# Nanobody design against a Bacteroidota lipocalin-like domain-containing protein

Target sequence: MTSLSASGATTTVTSGTWKITLYDDSGNNETSDYTSYSFKFEDDGTLKATSGGTTHLGTWSISDDDDSPEDIDLNIFFAAPEKLEELTDDWDILEYTSSQIRLRDVSGGSGETDLLTFELI

Starting nanobody (VHH) sequence: QVQLAESGGGLVQPGGSLRLSCSASGGDITFNIMGWYRQAPGKQRELVASIFDSPAKVTNYADSVKGRFTISRDNVEKRVYLEMNNLKPEDTAVYYCNAMKLKTKYWGQGTQVTVSS

The two are predicted to dock like this:
């Protein structure tokens, strides 16, 4: 069982290039919309999403909760295109390994759950 | 509550320069990204330039404006600027300030830029 930490999560996400293997939007599996994308989390906070030779830029950061230090968020922001914009959120990190990062977001308004998993390429 | 206000548009000759400014007011105004879009008559609104609120201050530019336009941001005064140099008639459009906080988007009313001899 790996203890979650901001530094461990940072080391993990910056260690390579990632693909999405699960995106569930409130029970709607949309993973197939992301099969062409690879993701690189750069040390300077830049998030690069590349598909078909085109690279889109966004940002990422990792934050923890002072009251619950095991509550680690992977914050993702993309302005465009629409399918990348949909990934914008404060994602709760459920777990990470050297090859997998499992994320969850729970909507405060509806209580619906979104799931997002990255796997190392 | 959040309001964006553009200024600096006008009529300019080809090859000329303009500087657009956008100020944000109202509420908590820490934005993930600010930028400029433009819309010419009969065309879709398109991204011109954007700048992230990140340590790297990552910028994006439309291919048609690279090398001619420069976006910058003043976090103390809560403003974003677009320096437009070597203007061409095809740059004629209404220019809109845009800002985003997570999934919420804010738009200004627009300022007209006309490049004509």
């Amino acid at each position: 069982m790996t203890s979650l930490s901001a530094s461990g999560a940072t080391t993990t996400v910056t260690s390579g290039t990632w693909k999405i293997t699960l995106y569930d939007d409130s029970g709607n599996n949309e993973t197939s919309d992301y099969t062409s994308y690879s993701f690189k989390f750069e040390d300077d906070g830049t998030l690069k999403a590349t598909s078909g030779g085109t690279t889109h830029l966004g940002t990422w950061s990792i934050s923890d909760d002072d009251d619950s230090p095991e509550d680690i968020d992977l914050n993702i922001f993309f302005a465009a295109p629409e399918k990348l914009e949909e990934l914008t959120d404060d994602w709760d990190i459920l777990e990470y390994t050297s090859s997998q990062i499992r994320l969850r977001d729970v909507s405060g308004g509806s209580g619906e759950t979104d799931l997002l998993t990255f796997e190392l390429i | 509550q959040v309001q964006l206000a553009e200024s600096g548009g006008g009529l300019v000759q080809p090859g000329g320069s303009l500087r657009l400014s956008c100020s944000a007011s109202g509420g908590d105004i820490t934005f993930n990204i600010m930028g400029w879009y433009r819309q010419a008559p009969g065309k879709q609104r398109e991204l011109v330039a954007s700048i992230f609120d990140s340590p790297a201050k990552v910028t994006n530019y439309a291919d048609s404006v690279k090398g001619r336009f420069t976006i910058s941001r003043d976090n103390v005064e809560k403003r974003v600027y677009l320096e437009m140099n070597n203007l061409k008639p095809e740059d004629t459009a209404v220019y809109y300030c845009n800002a985003m906080k997570l999934k919420t988007k804010y738009w200004g009313q627009g300022t007209q830029v006309t490049v004509s001899s």

The site on this lipocalin-like protein lay mostly on β-strands. In the starting design, binder Phe52 (CDR2) rested on target Gly58, Thr59 and Phe77, and binder Asn32 (CDR1) also met Phe77. Binder Ala56 sat against the target's loop residue Asp44, and binder Val58 against target Thr46 and Leu57. From CDR3, Lys105 formed a salt bridge with Glu85 on a target helix.

Numbering is sequential along each chain and follows no antibody scheme. All structures and effects on binding are computed estimates, not measurements.

## 1. K105N

Were the binder to take on K105N, the predicted result would be a loss of binding. Lys105 had paired with target Glu85, and without it the binder could not be placed reliably. Asparagine is shorter and uncharged, so the missing salt bridge was the likely cause.

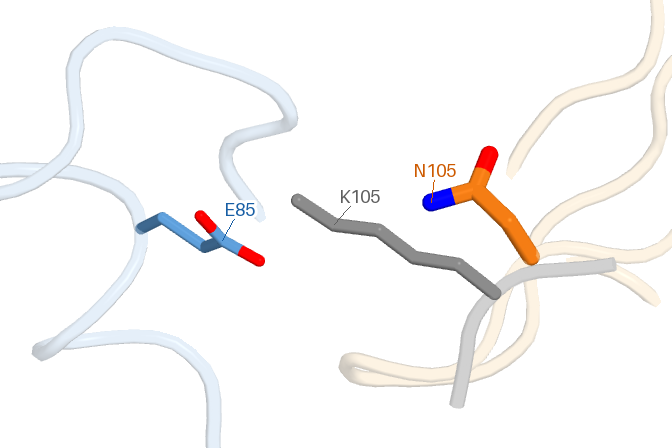
K105N beside target Glu85, with the old side chain in gray, the new one in orange and the target in blue. Only one of the repeated predictions is pictured each time, with dashes for its possible hydrogen bonds; only those that persist from model to model count as bonds in the text.

## 2. F52D

It would seem that F52D left predicted affinity lower. The binder's ring had covered target Gly58, Thr59 and Phe77, whereas the aspartate variant found no convincing position. Burying a carboxylate on this uncharged patch would probably strip away its water with little in return.

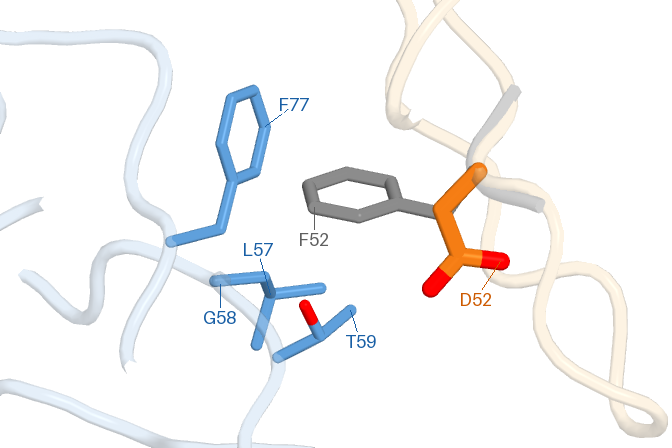
F52D, laid onto the earlier design's pose, with target Leu57, Gly58, Thr59 and Phe77.

## 3. T30I

With T30I, the binder's modelled hold was neither appreciably tighter nor looser. Neither threonine nor isoleucine at this CDR1 position made lasting contact with the target, so the added hydrophobic surface apparently had nothing to meet. The starting design remained the incumbent.

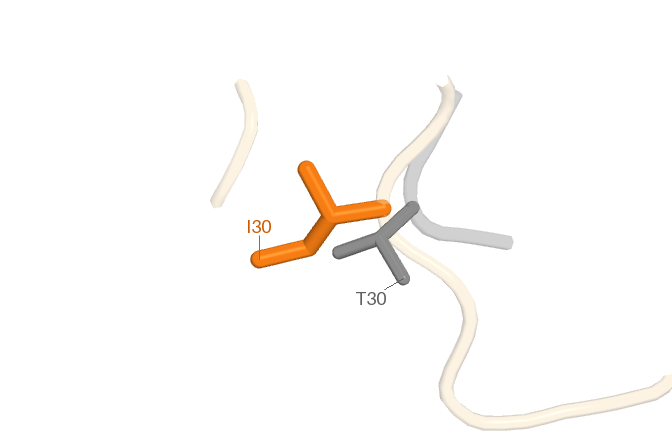
T30I, with no target residue near enough to be drawn.

## 4. F52Y

The F52Y interface was predicted to be about as good as the incumbent's. Tyrosine kept the contacts with target Gly58, Thr59 and Phe77, reached Phe78, and hydrogen-bonded to the backbone of Phe77 and Ala79. Those bonds may only have repaid the cost of taking the hydroxyl out of water. Phe52 stayed.

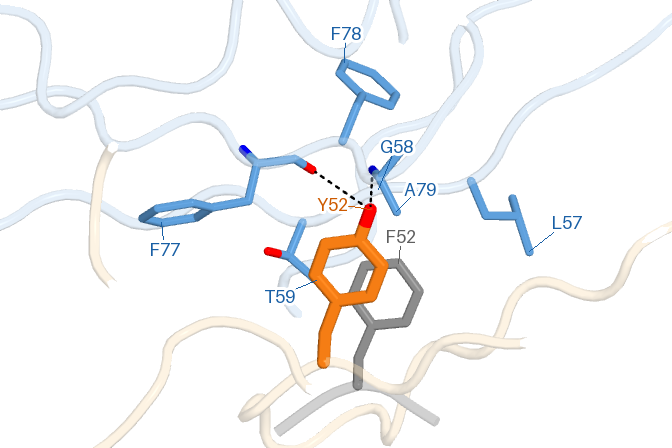
F52Y with target Leu57, Gly58, Thr59, Phe77, Phe78 and Ala79.

## 5. A56T

For the A56T variant, the computed verdict was detrimental. Binder Ala56 had lain against target Asp44, and with threonine no dependable complex emerged. A larger, β-branched side chain may have crowded that loop, though there were no new contacts to confirm this.

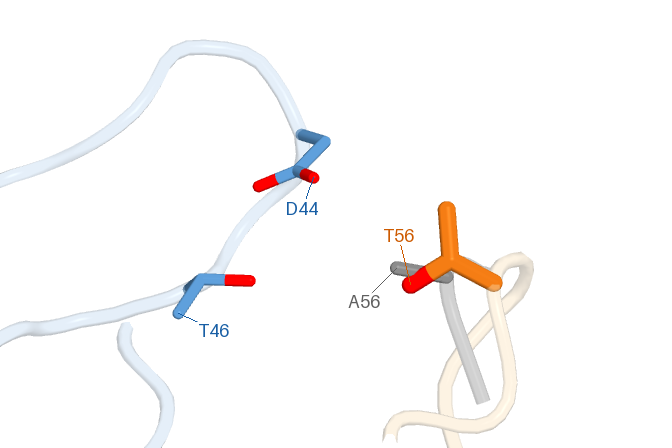
A56T, superimposed on the earlier design's pose, with target Asp44 and Thr46.

## 6. V58H

For V58H, the predicted change in binding was an increase. Histidine preserved valine's packing against target Thr46 and Leu57 and added a hydrogen bond to Thr46, plausibly suiting a spot that is part polar and part hydrophobic. Elsewhere, binder Phe52 gained contact with target Leu57, binder Leu102 met target Thr88, and binder Lys103 hydrogen-bonded to the backbone of target Glu86. This variant became the incumbent.

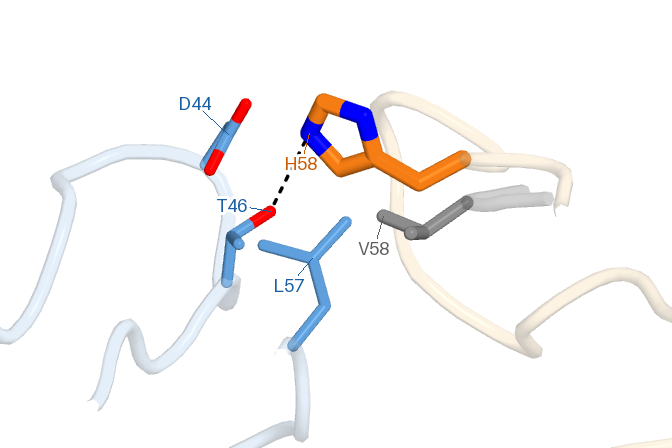
V58H with target Asp44, Thr46 and Leu57.

## 7. F52L

Were the incumbent to take on F52L, the expected result would be improved binding. Leucine touched the same target residues as phenylalanine: Leu57, Gly58, Thr59 and Phe77. Meanwhile, binder His58 lost its hydrogen bond to target Thr46, and binder Lys103 its packing against target Glu86. The contacts did not explain the gain, although leucine may have fitted the patch more comfortably than a flat ring. F52L was carried forward with V58H.

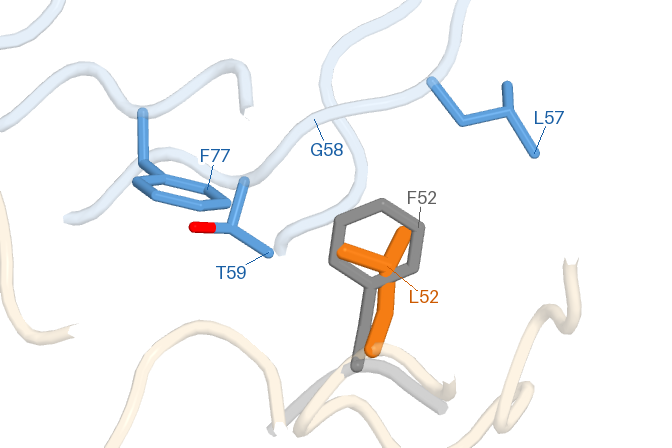
F52L with target Leu57, Gly58, Thr59 and Phe77.

## 8. L52D

L52D appeared to leave predicted affinity far lower. Leucine's packing across target Leu57, Gly58, Thr59 and Phe77 gave way to a complex too uncertain to interpret. As in trial 2, a short, charged side chain seemed a poor substitute for a hydrophobic one here.

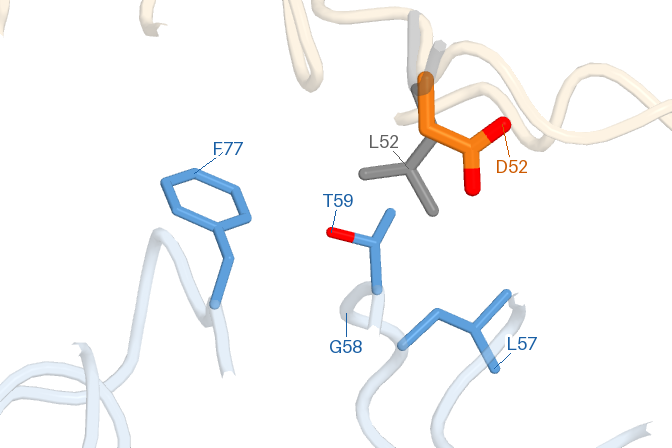
L52D, laid onto the earlier design's pose, with target Leu57, Gly58, Thr59 and Phe77.

## 9. K103Y

With K103Y, the modelled hold on the target was much looser. Lys103 in CDR3 had leaned on target Thr88, and the tyrosine variant had no well-defined placement. Target Glu86, Asp89 and Asp90 make this region acidic, so losing the positive charge may have mattered, as may adding a bulky ring.

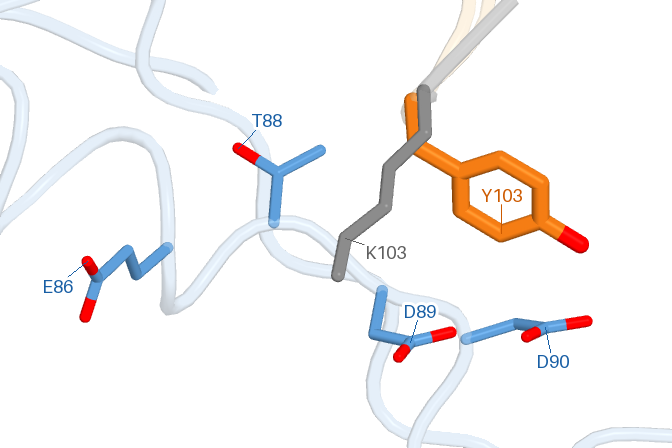
K103Y with target Glu86, Thr88, Asp89 and Asp90.

## 10. L102F

The L102F interface was predicted to be worse than the incumbent's. Binder Leu102 had packed against target Thr88, Asp89 and Asp90, and phenylalanine kept these contacts while extending to Asn75. The wider contact did not account for the loss, but the rigid ring may have fitted awkwardly.

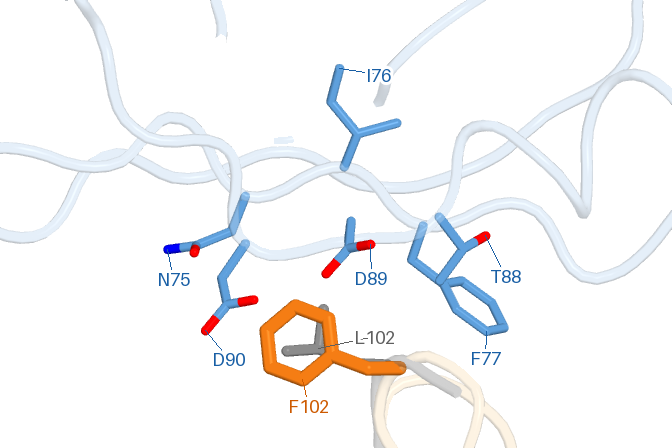
L102F with target Asn75, Ile76, Phe77, Thr88, Asp89 and Asp90.

## 11. M100V

The M100V variant was computed to be detrimental. Both side chains at this CDR3 position touched target Phe77, and binder Lys103 even regained contact with target Glu86. Short, branched valine perhaps covered the ring less well than flexible methionine, which stayed.

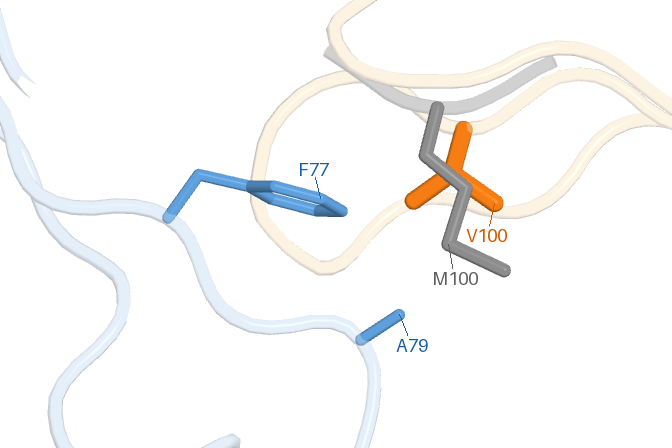
M100V with target Phe77 and Ala79.

## 12. L52V

For L52V, the predicted change in binding was a large decrease. Binder Leu52 had spanned target Leu57, Gly58, Thr59 and Phe77, but valine yielded no trustworthy binding geometry. Valine is a carbon shorter and branches nearer the backbone, which suggested that this position needed reach and shape as well as hydrophobicity.

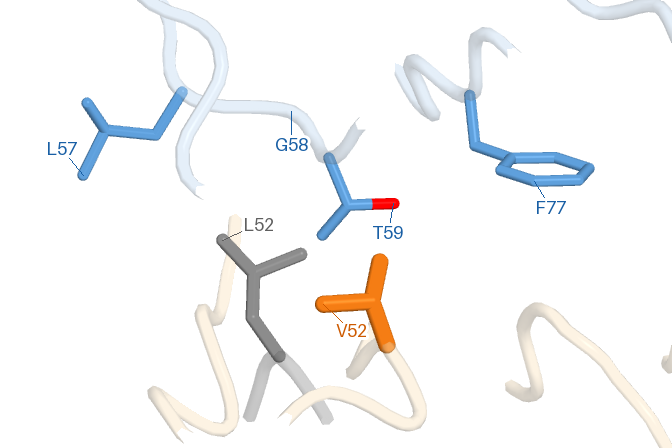
L52V with target Leu57, Gly58, Thr59 and Phe77.

## 13. M100R

Were the binder to take on M100R, the predicted result would be an improvement in binding. Like methionine, arginine lay against target Phe77, and it also formed a salt bridge with target Glu85, while binder Lys105 lost its own bridge to that residue. One long side chain serving both the ring and the acid was apparently the better arrangement. M100R joined the incumbent.

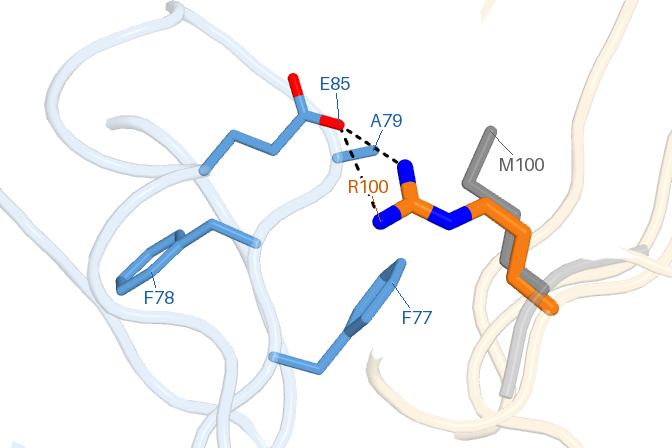
M100R with target Phe77, Phe78, Ala79 and Glu85.

## 14. S54D

It would seem that S54D left computed affinity lower. Ser54 in CDR2 had only grazed target Thr46, and aspartate merely brushed Thr46 and Thr59. Binder Lys103 gained a hydrogen bond to the backbone of target Thr88 but lost a salt bridge with target Asp89. That exchange, or an unpaired negative charge near an acidic target, could have been responsible.

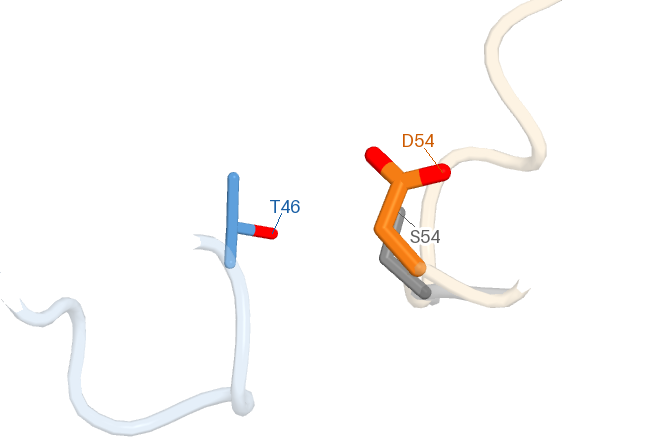
S54D with target Thr46.

## 15. D53E

With D53E, the binder's predicted hold was essentially unchanged. Aspartate and glutamate at this CDR2 position each made only glancing contact with target Thr59. The charge was the same and the extra length found no partner, which probably explained the result. Asp53 was retained.

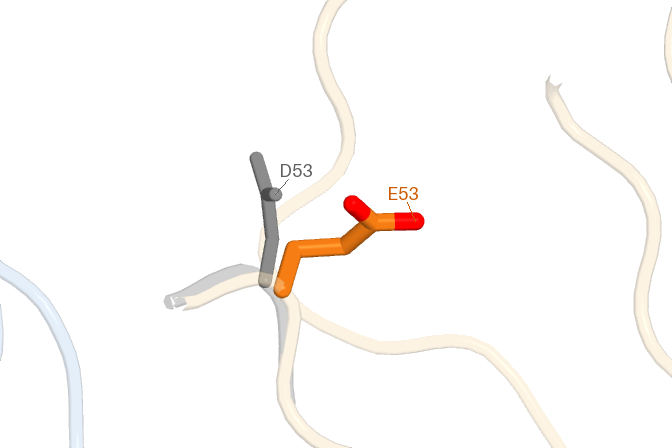
D53E, with no target residue close enough to be shown.

## 16. S54N

The S54N interface was predicted to be better than the incumbent's. Where serine had scarcely reached target Thr46, asparagine formed a hydrogen bond with it. Asparagine is about the size of the aspartate in trial 14, so its neutrality or its ability to donate a hydrogen bond probably made the difference. The mutation was kept.

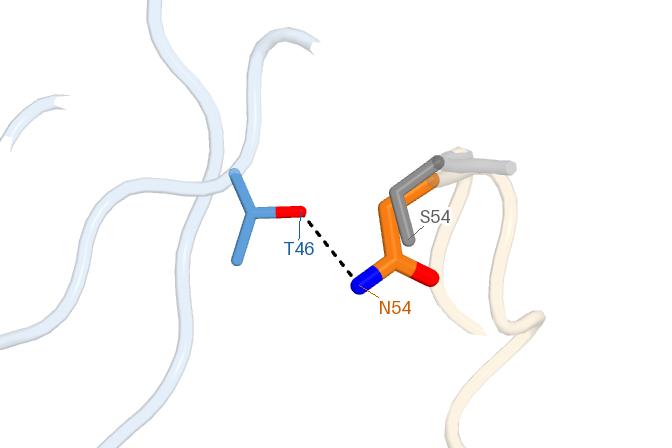
S54N with target Thr46.

## 17. L102R

For the L102R variant, the computed verdict was strongly detrimental. Leucine had sat against target Thr88, Asp89 and Asp90, and with arginine the binder could not be positioned with confidence, despite those acids. Together with L102F, this suggested a space suited to a medium-sized aliphatic side chain. Leu102 stayed.

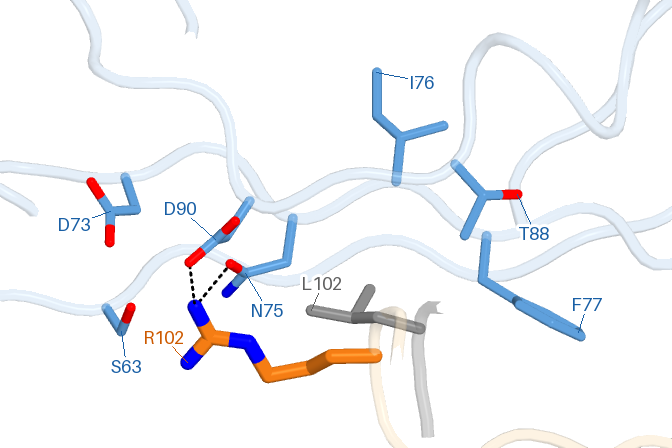
L102R with target Ser63, Asp73, Asn75, Ile76, Phe77, Thr88 and Asp90.

## The final design

The best design came from trial 16 and carried F52L, S54N, V58H and M100R. Its interface was modelled with confidence, and it was predicted to bind far better than the starting nanobody.

Final sequence: QVQLAESGGGLVQPGGSLRLSCSASGGDITFNIMGWYRQAPGKQRELVASILDNPAKHTNYADSVKGRFTISRDNVEKRVYLEMNNLKPEDTAVYYCNARKLKTKYWGQGTQVTVSS

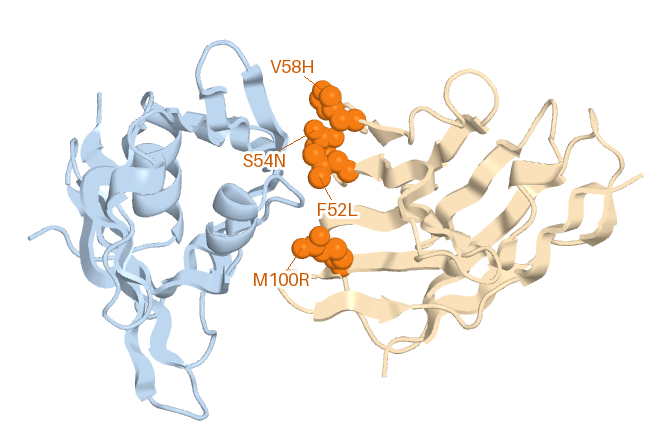
The whole final complex, with the target in pale blue, the binder in pale orange and the side chains that differ from the start as orange spheres.

## What this target wants from a binder

The predictions favored an interface built around target Phe77, which binder Asn32, Ile33, Leu52 and Arg100 all contacted. At binder position 52, leucine did best, phenylalanine and tyrosine were tolerated, and valine and aspartate fared poorly. Position 100 was best served by a long, positive side chain that reached both Phe77 and Glu85 on the target.

Along CDR2, the predictions favored polar residues without negative charge: asparagine at 54, bonded to target Thr46, and histidine at 58, resting on target Leu57. Binder Pro55 against target Asp44, and a hydrogen bond from binder Asn32 to target Thr59, completed that side. In CDR3, the preferred residues were leucine at 102, against target Thr88, Asp89 and Asp90, and lysine at 103, against Thr88.

The predictions argued against aspartate at binder position 54, threonine at 56, valine at 100, phenylalanine or arginine at 102, tyrosine at 103, and removing the only positive partner of target Glu85. Extra contacts or an opposite charge did not by themselves improve predicted binding; the side chain apparently also had to fit the space.